The target is the large ribosomal subunit protein eL30 from a Hadesarchaea archaeon.

Target sequence: MDMEKELARAMQTGKVVLGTDRSLKAVKRGEAKLVILASNCPEDVADDFKHYSKISELKVIHLDKNSRELGIICGVPFTVNVLAVIDPGDSAILSAVGSG

Starting antibody Fv (heavy chain H: and light chain L:, each numbered sequentially; target residues take no prefix): VH: DVQLQESGPSLVKPSQTLSLTCSVTGDSDSAPRMSWIRKFPGNRLEYMGFVYYEEYAAYNPSLKSRISITRDTSKNQYYLDLNSVTTEDTATYYCANVLKGYWGQGTLVTVSA VL: DIVLTQSPATLSVTPGNSVSLSCRASQSVSTLLHWYQQKSHESPRLLIKYTSESASGIPSRFSGSGSGTDFTLSINSVETEDFGMYFCQQQYGALSTFGGGTKLEIK

A model of the two together, with the target as the first chain:
């Protein structure tokens, strides 16, 4: 399963929010189905999202891509520390994470 | 089905601003990124930029400060503004969700004195 | 900017024969490369997405391959409706770009 391709597909055909604050809001509203953290995401930020995964069905993963690389994959001109998948669109991104 | 329609002037004078609207009908929930692309005489395609749900926008560096792409989610419309046009901006302009395969029919805009 | 160079610029073919169209990127675009057909007075039609995945409703005679910087669109047994322009597009990073196109015409 190619996570880079599936994230790009989710950006193009689904709904993904980018950024720490926007992602946390989506998680708190119960809208997020998956959170992806950059490899260099600050630990205190990552811990906030991991807390929500412990108290809900939310999956939180680290991608082995830093925030610059994650921005490139998402097709945006800025770095991305955190993103939240709201709608996978045509992607297999929800099934690609370590659940299966 | 999703339908995309470009609208705006077919003739613009040099130095003016070209303003186009892309109207989306049908299942709009499937259009996360809306792109503007133009085709020049001679069949060259140029990706102009996009806007994404959260009002992110990114633009072709060759168009830099001349271009603005925005959306109005309440009207399900997307806008292209291109400032300070010259005859070299004469092209057919498309709005598109390219990977879903939804393209407008295109609108020819001629820039002429 | 990632420059996509398509070759040949024009390809003349007798219907029934097979052809290959080349797209080369100035730097790696991973597999994030797509192919379009555009006929006169029509909007572009997505043929192949992500290097090798057929778009919905595309005949099986169209296929794609490659990775990184070197990509190919193959058309087996060209039909008369296949004549027109073919473009590759990359979506690696914030700025997408298109190739200059290959015109497929009847020999």
């Amino acid at each position: 399963m190619d996570m880079e391709k599936e994230l790009a597909r989710a950006m193009q055909t689904g709904k993904v929010v980018l950024g720490t604050d926007r992602s946390l809001k989506a998680v708190k509203r119960g809208e997020a189905k998956l959170v992806i953290l950059a490899s260099n995401c600050p630990e205190d930020v990552a811990d906030d999202f991991k807390h929500y995964s412990k108290i809900s069905e939310l999956k939180v993963i680290h991608l082995d891509k830093n925030s610059r690389e994650l921005g490139i994959i998402c097709g945006v001109p800025f770095t991305v520390n955190v993103l939240a998948v709201i709608d996978p669109g045509d992607s297999a991104i929800l099934s690609a994470v370590g659940s299966g | 089905d999703v339908q995309l329609q470009e609208s705006g002037p077919s003739l613009v004078k040099p130095s003016q601003t070209l303003s186009l609207t892309c109207s989306v009908t049908g299942d709009s929930d499937s259009a996360p990124r809306m792109s503007w692309i133009r085709k020049f005489p001679g069949n060259r395609l140029e990706y102009m930029g996009f806007v994404y749900y959260e009002e992110y926008a990114a633009y072709n560096p060759s168009l830099k400060s001349r271009i603005s792409i925005t959306r109005d989610t309440s009207k399900n419309q997307y806008y292209l503004d291109l400032n300070s046009v010259t005859t070299e901006d004469t092209a057919t302009y498309y709005c598109a969700n390219v990977l879903k395969g939804y393209w407008g029919q295109g609108t020819l805009v001629t820039v002429s004195a | 900017d990632i420059v996509l160079t398509q070759s040949p610029a024009t390809l003349s073919v007798t219907p029934g024969n097979s052809v290959s169209l080349s797209c080369r990127a100035s730097q790696s675009v991973s597999t994030l490369l797509h192919w379009y057909q555009q006929k006169s007075h029509e909007s572009p039609r997505l043929l192949i997405k992500y290097t090798s995945e057929s778009a919905s409703g595309i005949p099986s005679r169209f296929s794609g391959s490659g990775s990184g910087t070197d990509f190919t669109l193959s058309i087996n047994s060209v039909e008369t409706e296949d004549f027109g322009m073919y473009f590759c597009q990359q979506q690696y990073g914030a700025l997408s770009t298109f190739g200059g196109g290959t015109k497929l015409e009847i020999k």

All structures and effects described here are predictions from a structural model and have not been verified by measurement.

## Step 1: H:E54D

The H:E54D variant is thought to leave the binder better able to bind the target. In CDR-H2, H:E54 only grazes K15, whereas the shorter aspartate forms a salt bridge with R22. The charge is unchanged, so the benefit probably comes from placing it better. Elsewhere, L:Q91 gains a hydrogen bond to Q12 and H:Y56 loses contact with L18. This variant becomes the template, the design on which further changes are made.

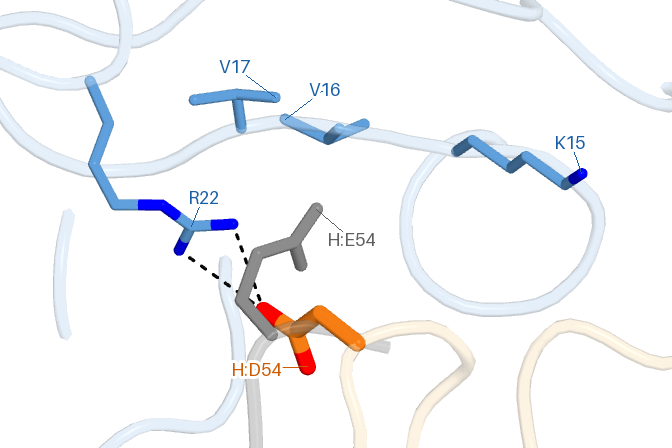
H:E54D near K15, V16, V17 and R22, with the old side chain in gray, the new one in orange and target residues in blue. Throughout, dashed lines are the polar contacts of just the one model drawn; some don't hold up in repeat predictions, and the text doesn't count them.

## Step 2: H:P32H, H:Y53F, L:Y50W and L:A94W

With these four changes, affinity is estimated to be lower than that of the template. H:H32 trades T13 for K15, and H:F53 adds V16 to its contacts. L:W50 spreads beyond K5 and R9 to A8 and Q12, while L:W94 reaches G75. However, the backbone hydrogen bond between L:G93 and I72 disappears. The added bulk may displace CDR-L3, although no single change can be blamed. The template stays.

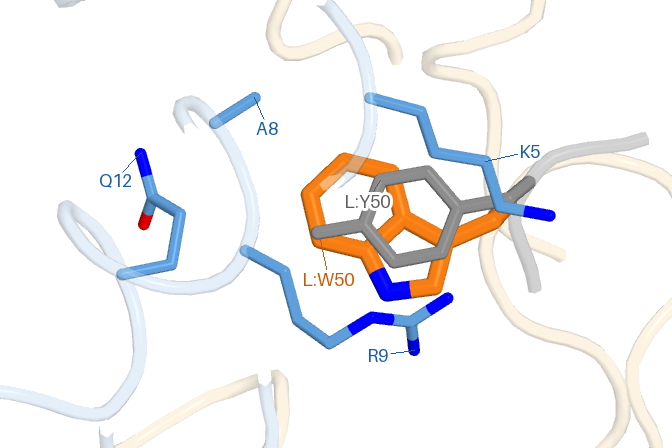
L:Y50W beside target residues K5, A8, R9 and Q12.

## Step 3: L:G93H

Against the target, L:G93H is predicted to make for a worse binder. The CDR-L3 glycine bonds backbone to backbone with I72; histidine loses that bond and merely brushes G75. Having no side chain, glycine may permit a close approach or a loop shape that larger residues cannot. It is retained.

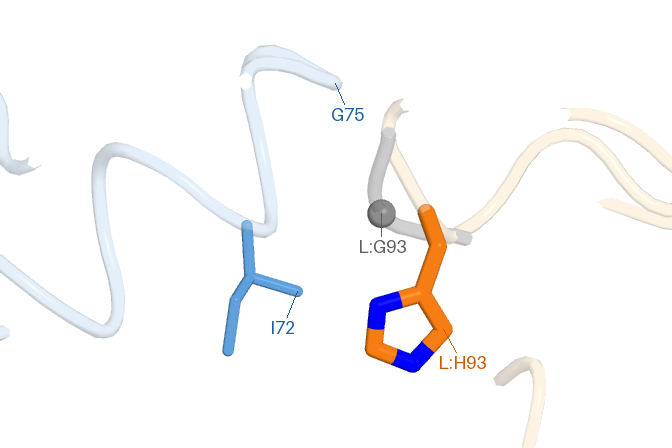
L:G93H with target residues I72 and G75.

## Step 4: H:Y53R, H:D54N, H:Y56W and L:K49I

This variant is expected to keep roughly the template's affinity. H:R53 exchanges packing against K15 for a hydrogen bond to the G14 backbone. H:N54 gives up the R22 salt bridge, but neighboring H:E55 takes it over. H:W56 covers L18 and V76 as well as F78, and the framework change L:K49I removes a positive charge near R9. H:Y52, meanwhile, loses its bond to the M11 backbone. Gains and losses may cancel, and none of the changes is kept.

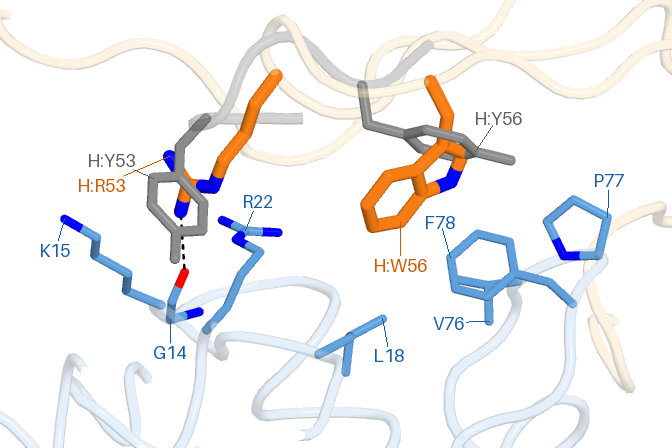
H:Y56W and H:Y53R among target residues G14, K15, L18, R22, V76, P77 and F78.

## Step 5: L:Q91D and L:Y92V

Together, these CDR-L3 changes are thought to leave the binder much less able to bind. L:D91 preserves the hydrogen bond to Q12, but L:V92 scarcely reaches I72, against which the tyrosine rests. The neighbors suffer too: L:G93 loses its bond to I72, and L:A94 loses V76. A loosened loop is a plausible cause, though the new negative charge may also contribute. Both changes are discarded.

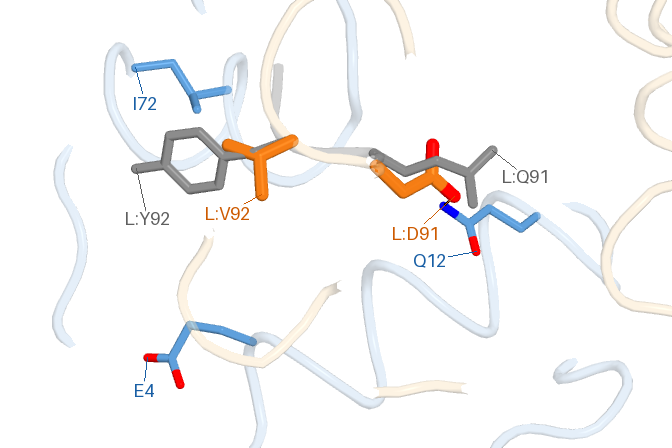
L:Q91D and L:Y92V near target residues E4, Q12 and I72.

## Step 6: H:K100R and L:T31P

The affinity of this double variant is estimated to fall below the template's. In CDR-H3, arginine keeps the lysine's contact with T13 and salt bridge with D90, and adds a hydrogen bond to the T13 backbone. In CDR-L1, proline settles against K5, which threonine only skims. Yet L:L32 loses K5, and L:Q91 loses its bond to Q12. These indirect losses may outweigh the local gains, and the template is unchanged.

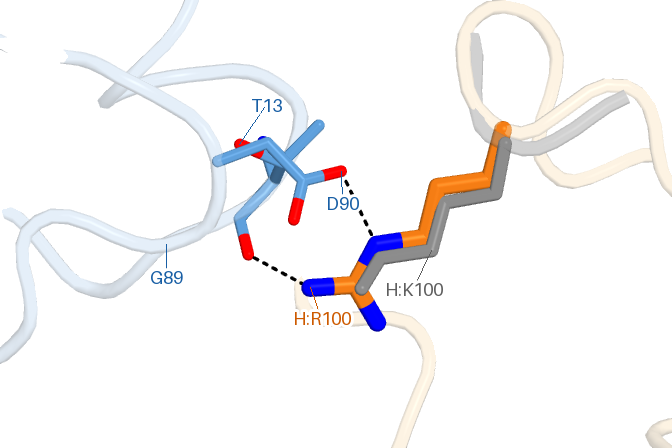
H:K100R beside target residues T13, G89 and D90.

## Step 7: H:Y52G

H:Y52G is predicted to make for a weaker binder. This CDR-H2 tyrosine lies against M11 and hydrogen-bonds to the backbones of M11 and V16, whereas glycine makes no lasting contact. The L:G93 bond to I72 also goes, and H:D29 comes near the like-charged D87. New contacts from H:R33 and H:Y53 apparently cannot replace a side chain that supplies both a ring and a hydroxyl. Tyrosine stays.

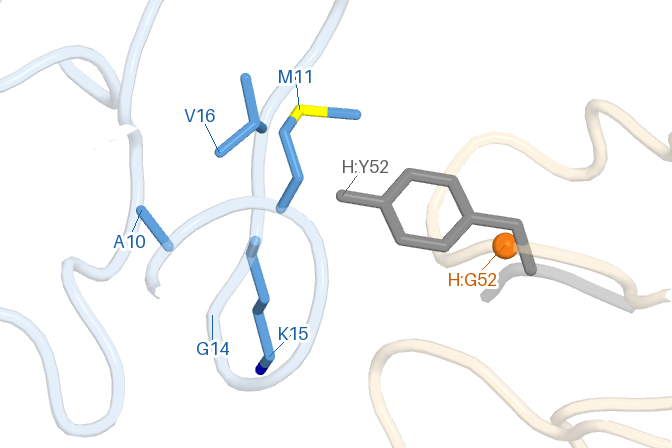
H:Y52G with target residues A10, M11, G14, K15 and V16.

## Step 8: L:L32D

The L:L32D variant loses a great deal of affinity in the model. The CDR-L1 leucine sits against K5 and A8 on a target helix, and aspartate holds neither, despite the lysine's opposite charge. The H:Y52 bond to M11 and the H:K100 salt bridge are lost as well. This site probably needs a nonpolar surface, since a carboxylate is costly to remove from water. Leucine is kept.

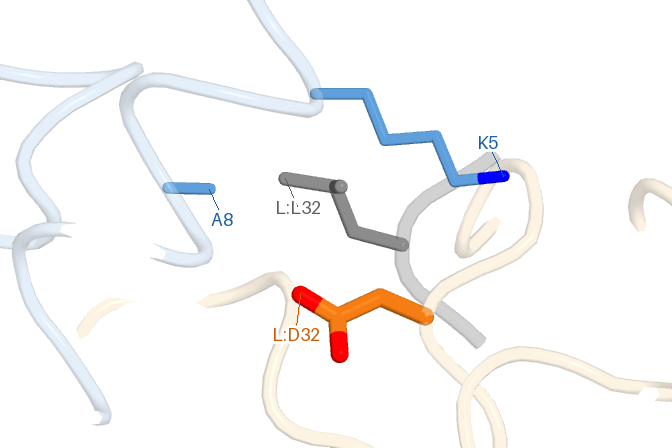
L:L32D facing target residues K5 and A8.

## Step 9: H:V98G

The H:V98G variant is thought to be better able to bind the target. Neither residue at this CDR-H3 position makes steady contact with it, and the only contact to change is the loss of K5 by L:L32. The contacts therefore do not explain the gain; an effect on loop shape is one possibility. This variant becomes the template.

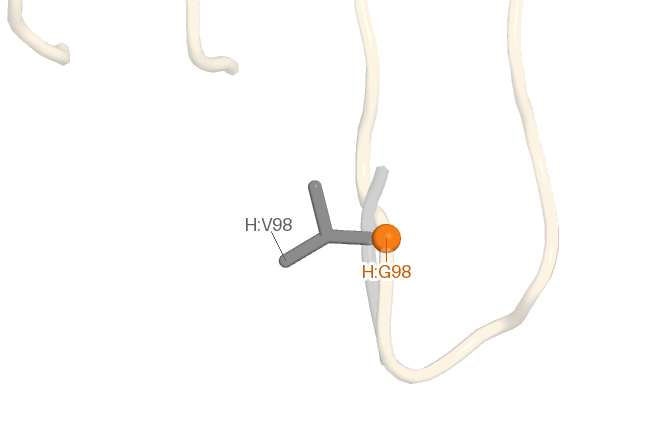
H:V98G, with no target residue close enough to be drawn.

## Step 10: H:A31I, H:Y53W, H:A58V and L:L95N

The affinity of this variant is estimated to exceed the template's. In CDR-H2, H:W53 keeps the contact with K15, extends along the strand to V17 and hydrogen-bonds to the V16 backbone. H:V58 reaches P77, which alanine does not steadily touch in the template. H:31 and L:95 have no stable target contact before or after. The CDR-H2 contacts offer the likeliest explanation, but the changes are not tested separately. All four enter the template.

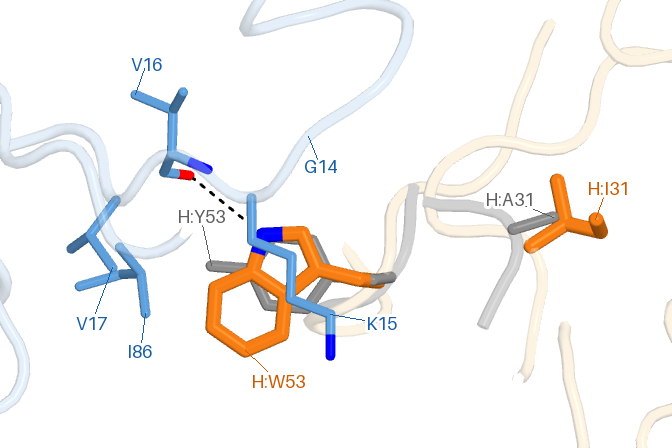
H:Y53W and H:A31I near target residues G14, K15, V16, V17 and I86.

## Step 11: H:K100R and L:G93Y

Against the target, this pair makes for a worse binder in the prediction. H:R100 again adds a bond to the T13 backbone while keeping the D90 salt bridge. L:Y93 leans on I72 but forfeits the backbone hydrogen bond. The parallel with step 3 points to the loss of glycine, although arginine has now appeared in two poorer variants and cannot be cleared. Neither change is adopted.

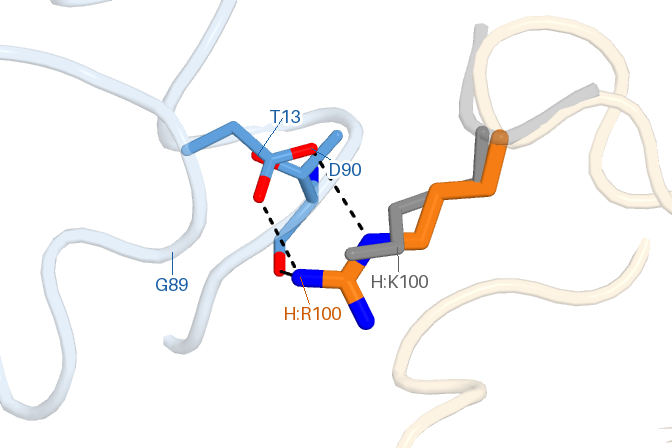
H:K100R with target residues T13, G89 and D90.

## Step 12: H:R33K and H:Y56M

This double variant is predicted to gain affinity. In CDR-H1, lysine touches and hydrogen-bonds to Q12 just as arginine does. The clearer difference is at H:56, where tyrosine contacts only F78 but flexible methionine fits against L18, V76 and F78. H:Y52 also gains packing with V16, and H:K100 with D90. Fuller coverage of the hydrophobic patch may help, although tryptophan reaches the same residues in step 4 without a net gain. Both changes join the template.

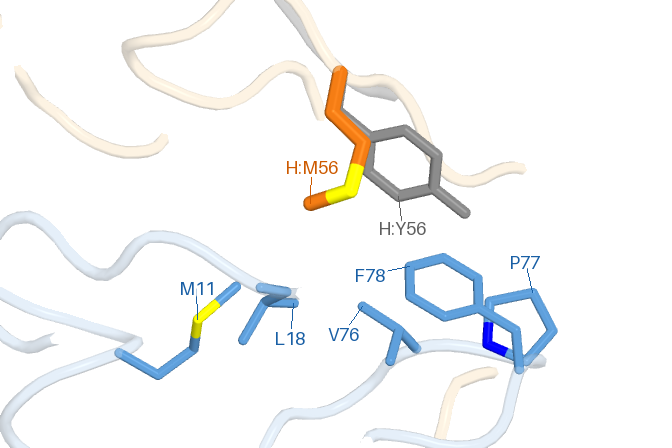
H:Y56M among target residues M11, L18, V76, P77 and F78.

## Step 13: H:L99G

The H:L99G variant is thought to leave the binder about as able to bind as before. The CDR-H3 leucine rests against Q12, while glycine only grazes Q12 and T13, and H:K33 loses its hydrogen bond to Q12. These contacts seem to contribute little on balance. The template keeps leucine.

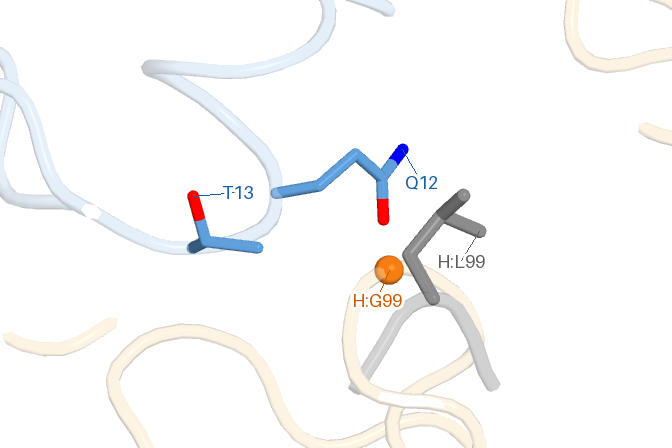
H:L99G beside target residues Q12 and T13.

## Step 14: H:N97E

The affinity of H:N97E is estimated to be close to the template's. This CDR-H3 asparagine hydrogen-bonds to the Q12 backbone; glutamate, which lacks a side-chain donor, stays only at the edge of Q12. H:K100 also packs less closely with D90. The bond appears dispensable, but the change offers no advantage and is dropped.

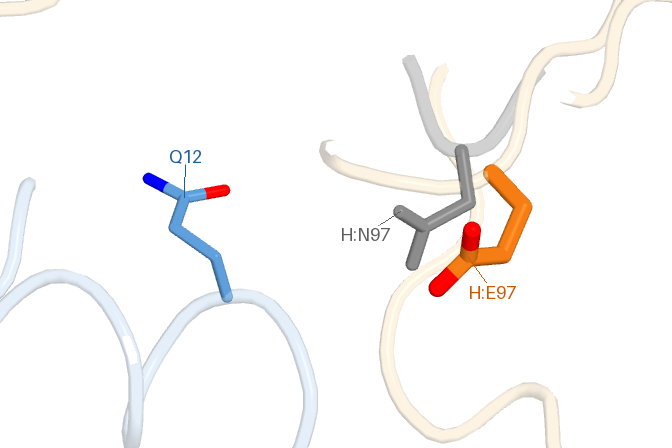
H:N97E near target residue Q12.

## Step 15: H:K100L

H:K100L makes for an essentially unchanged binder in the model. Leucine gives up both the T13 contact and the D90 salt bridge, and H:Y52 loses packing with V16. A salt bridge can be worth little when its partners are nearly as well satisfied by water, which may be the case here. Lysine remains.

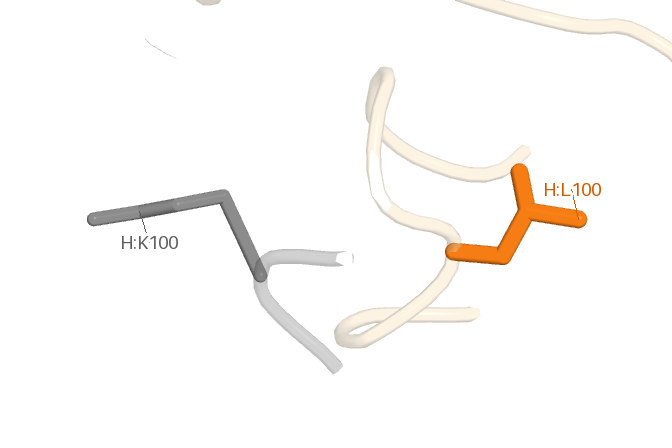
H:K100L, with the old binder laid onto the new pose and no target residue close enough to be drawn.

## Step 16: L:Y50F

The L:Y50F variant is expected to keep about the same affinity. The CDR-L2 tyrosine lies against K5 and R9 and hydrogen-bonds to the R9 backbone. Phenylalanine loses that bond but keeps both contacts and adds A8. Elsewhere, the H:K33 bond to Q12 lapses, as does the packing of H:Y52 with V16 and H:M56 with L18. The hydroxyl seems unnecessary, but the template stands.

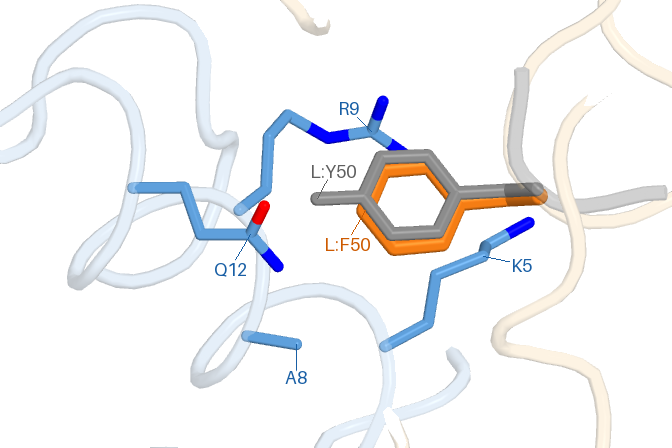
L:Y50F with target residues K5, A8, R9 and Q12.

## Step 17: L:Y50L

The L:Y50L variant is thought to bind about as well as the template. Leucine lets go of R9 but touches K5 and hydrogen-bonds to it through its own backbone. L:T31 gains contact with K5, while L:L32 loses A8, H:M56 loses L18 and H:K33 loses its bond to Q12. Even the aromatic ring appears replaceable here. The change is not carried forward.

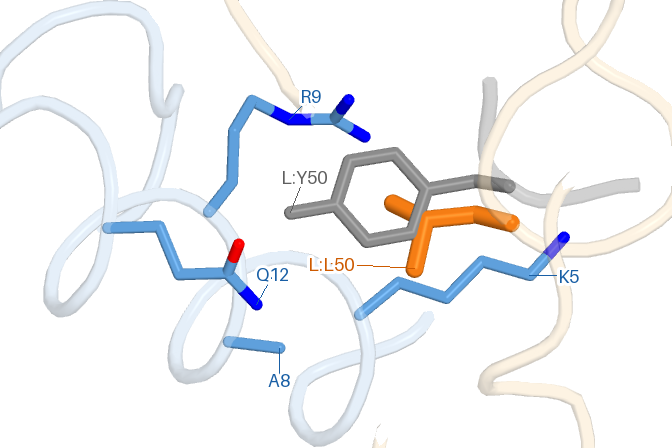
L:Y50L with target residues K5, A8, R9 and Q12.

## What the target asks of a binder

The best design is the template from step 12, predicted with a confident interface to bind far better than the starting antibody. It carries H:A31I, H:R33K, H:Y53W, H:E54D, H:Y56M, H:A58V, H:V98G and L:L95N.

Final sequence: VH: DVQLQESGPSLVKPSQTLSLTCSVTGDSDSIPKMSWIRKFPGNRLEYMGFVYWDEMAVYNPSLKSRISITRDTSKNQYYLDLNSVTTEDTATYYCANGLKGYWGQGTLVTVSA VL: DIVLTQSPATLSVTPGNSVSLSCRASQSVSTLLHWYQQKSHESPRLLIKYTSESASGIPSRFSGSGSGTDFTLSINSVETEDFGMYFCQQQYGANSTFGGGTKLEIK

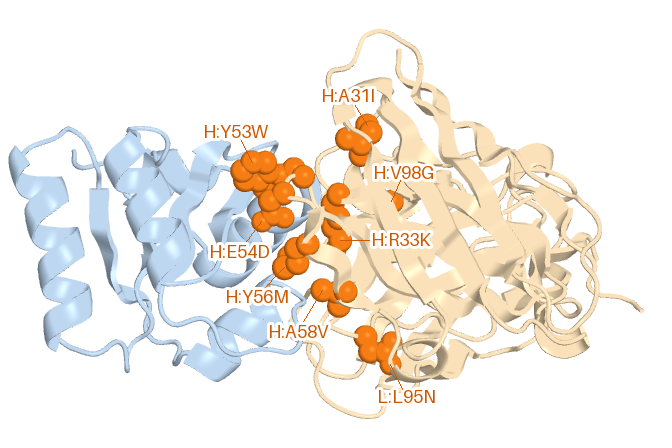
The final complex, with the target in pale blue, the binder in pale orange and side chains that differ from the start as orange spheres.

The predictions favor a CDR-H2 that combines packing with hydrogen bonds to the target's backbone: tyrosine at H:52 for M11, G14 and V16, and aspartate at H:54 to pair with R22. Tryptophan at H:53 along K15 to V17, and nonpolar residues at H:56 and H:58 over L18 and V76 to F78, are also favored, though only as parts of combined changes. Glycine is preferred at H:98, without an explanation from contacts.

On the light chain, the predictions favor nonpolar leucine at L:32 against A8, glycine at L:93 for the backbone bond to I72 and, less certainly, tyrosine beside it at L:92. L:E53 pairs with K5 and R9 but is never varied. Positions H:97, H:99, H:100 and L:50 each tolerate the loss of contacts.

The changes to avoid, on these predictions, are placing an acid at L:32, stripping the side chain from H:52, enlarging L:93 and combining L:Q91D with L:Y92V. Extra contacts from larger side chains are no assurance of better predicted binding, particularly when the backbone bond to I72 is lost.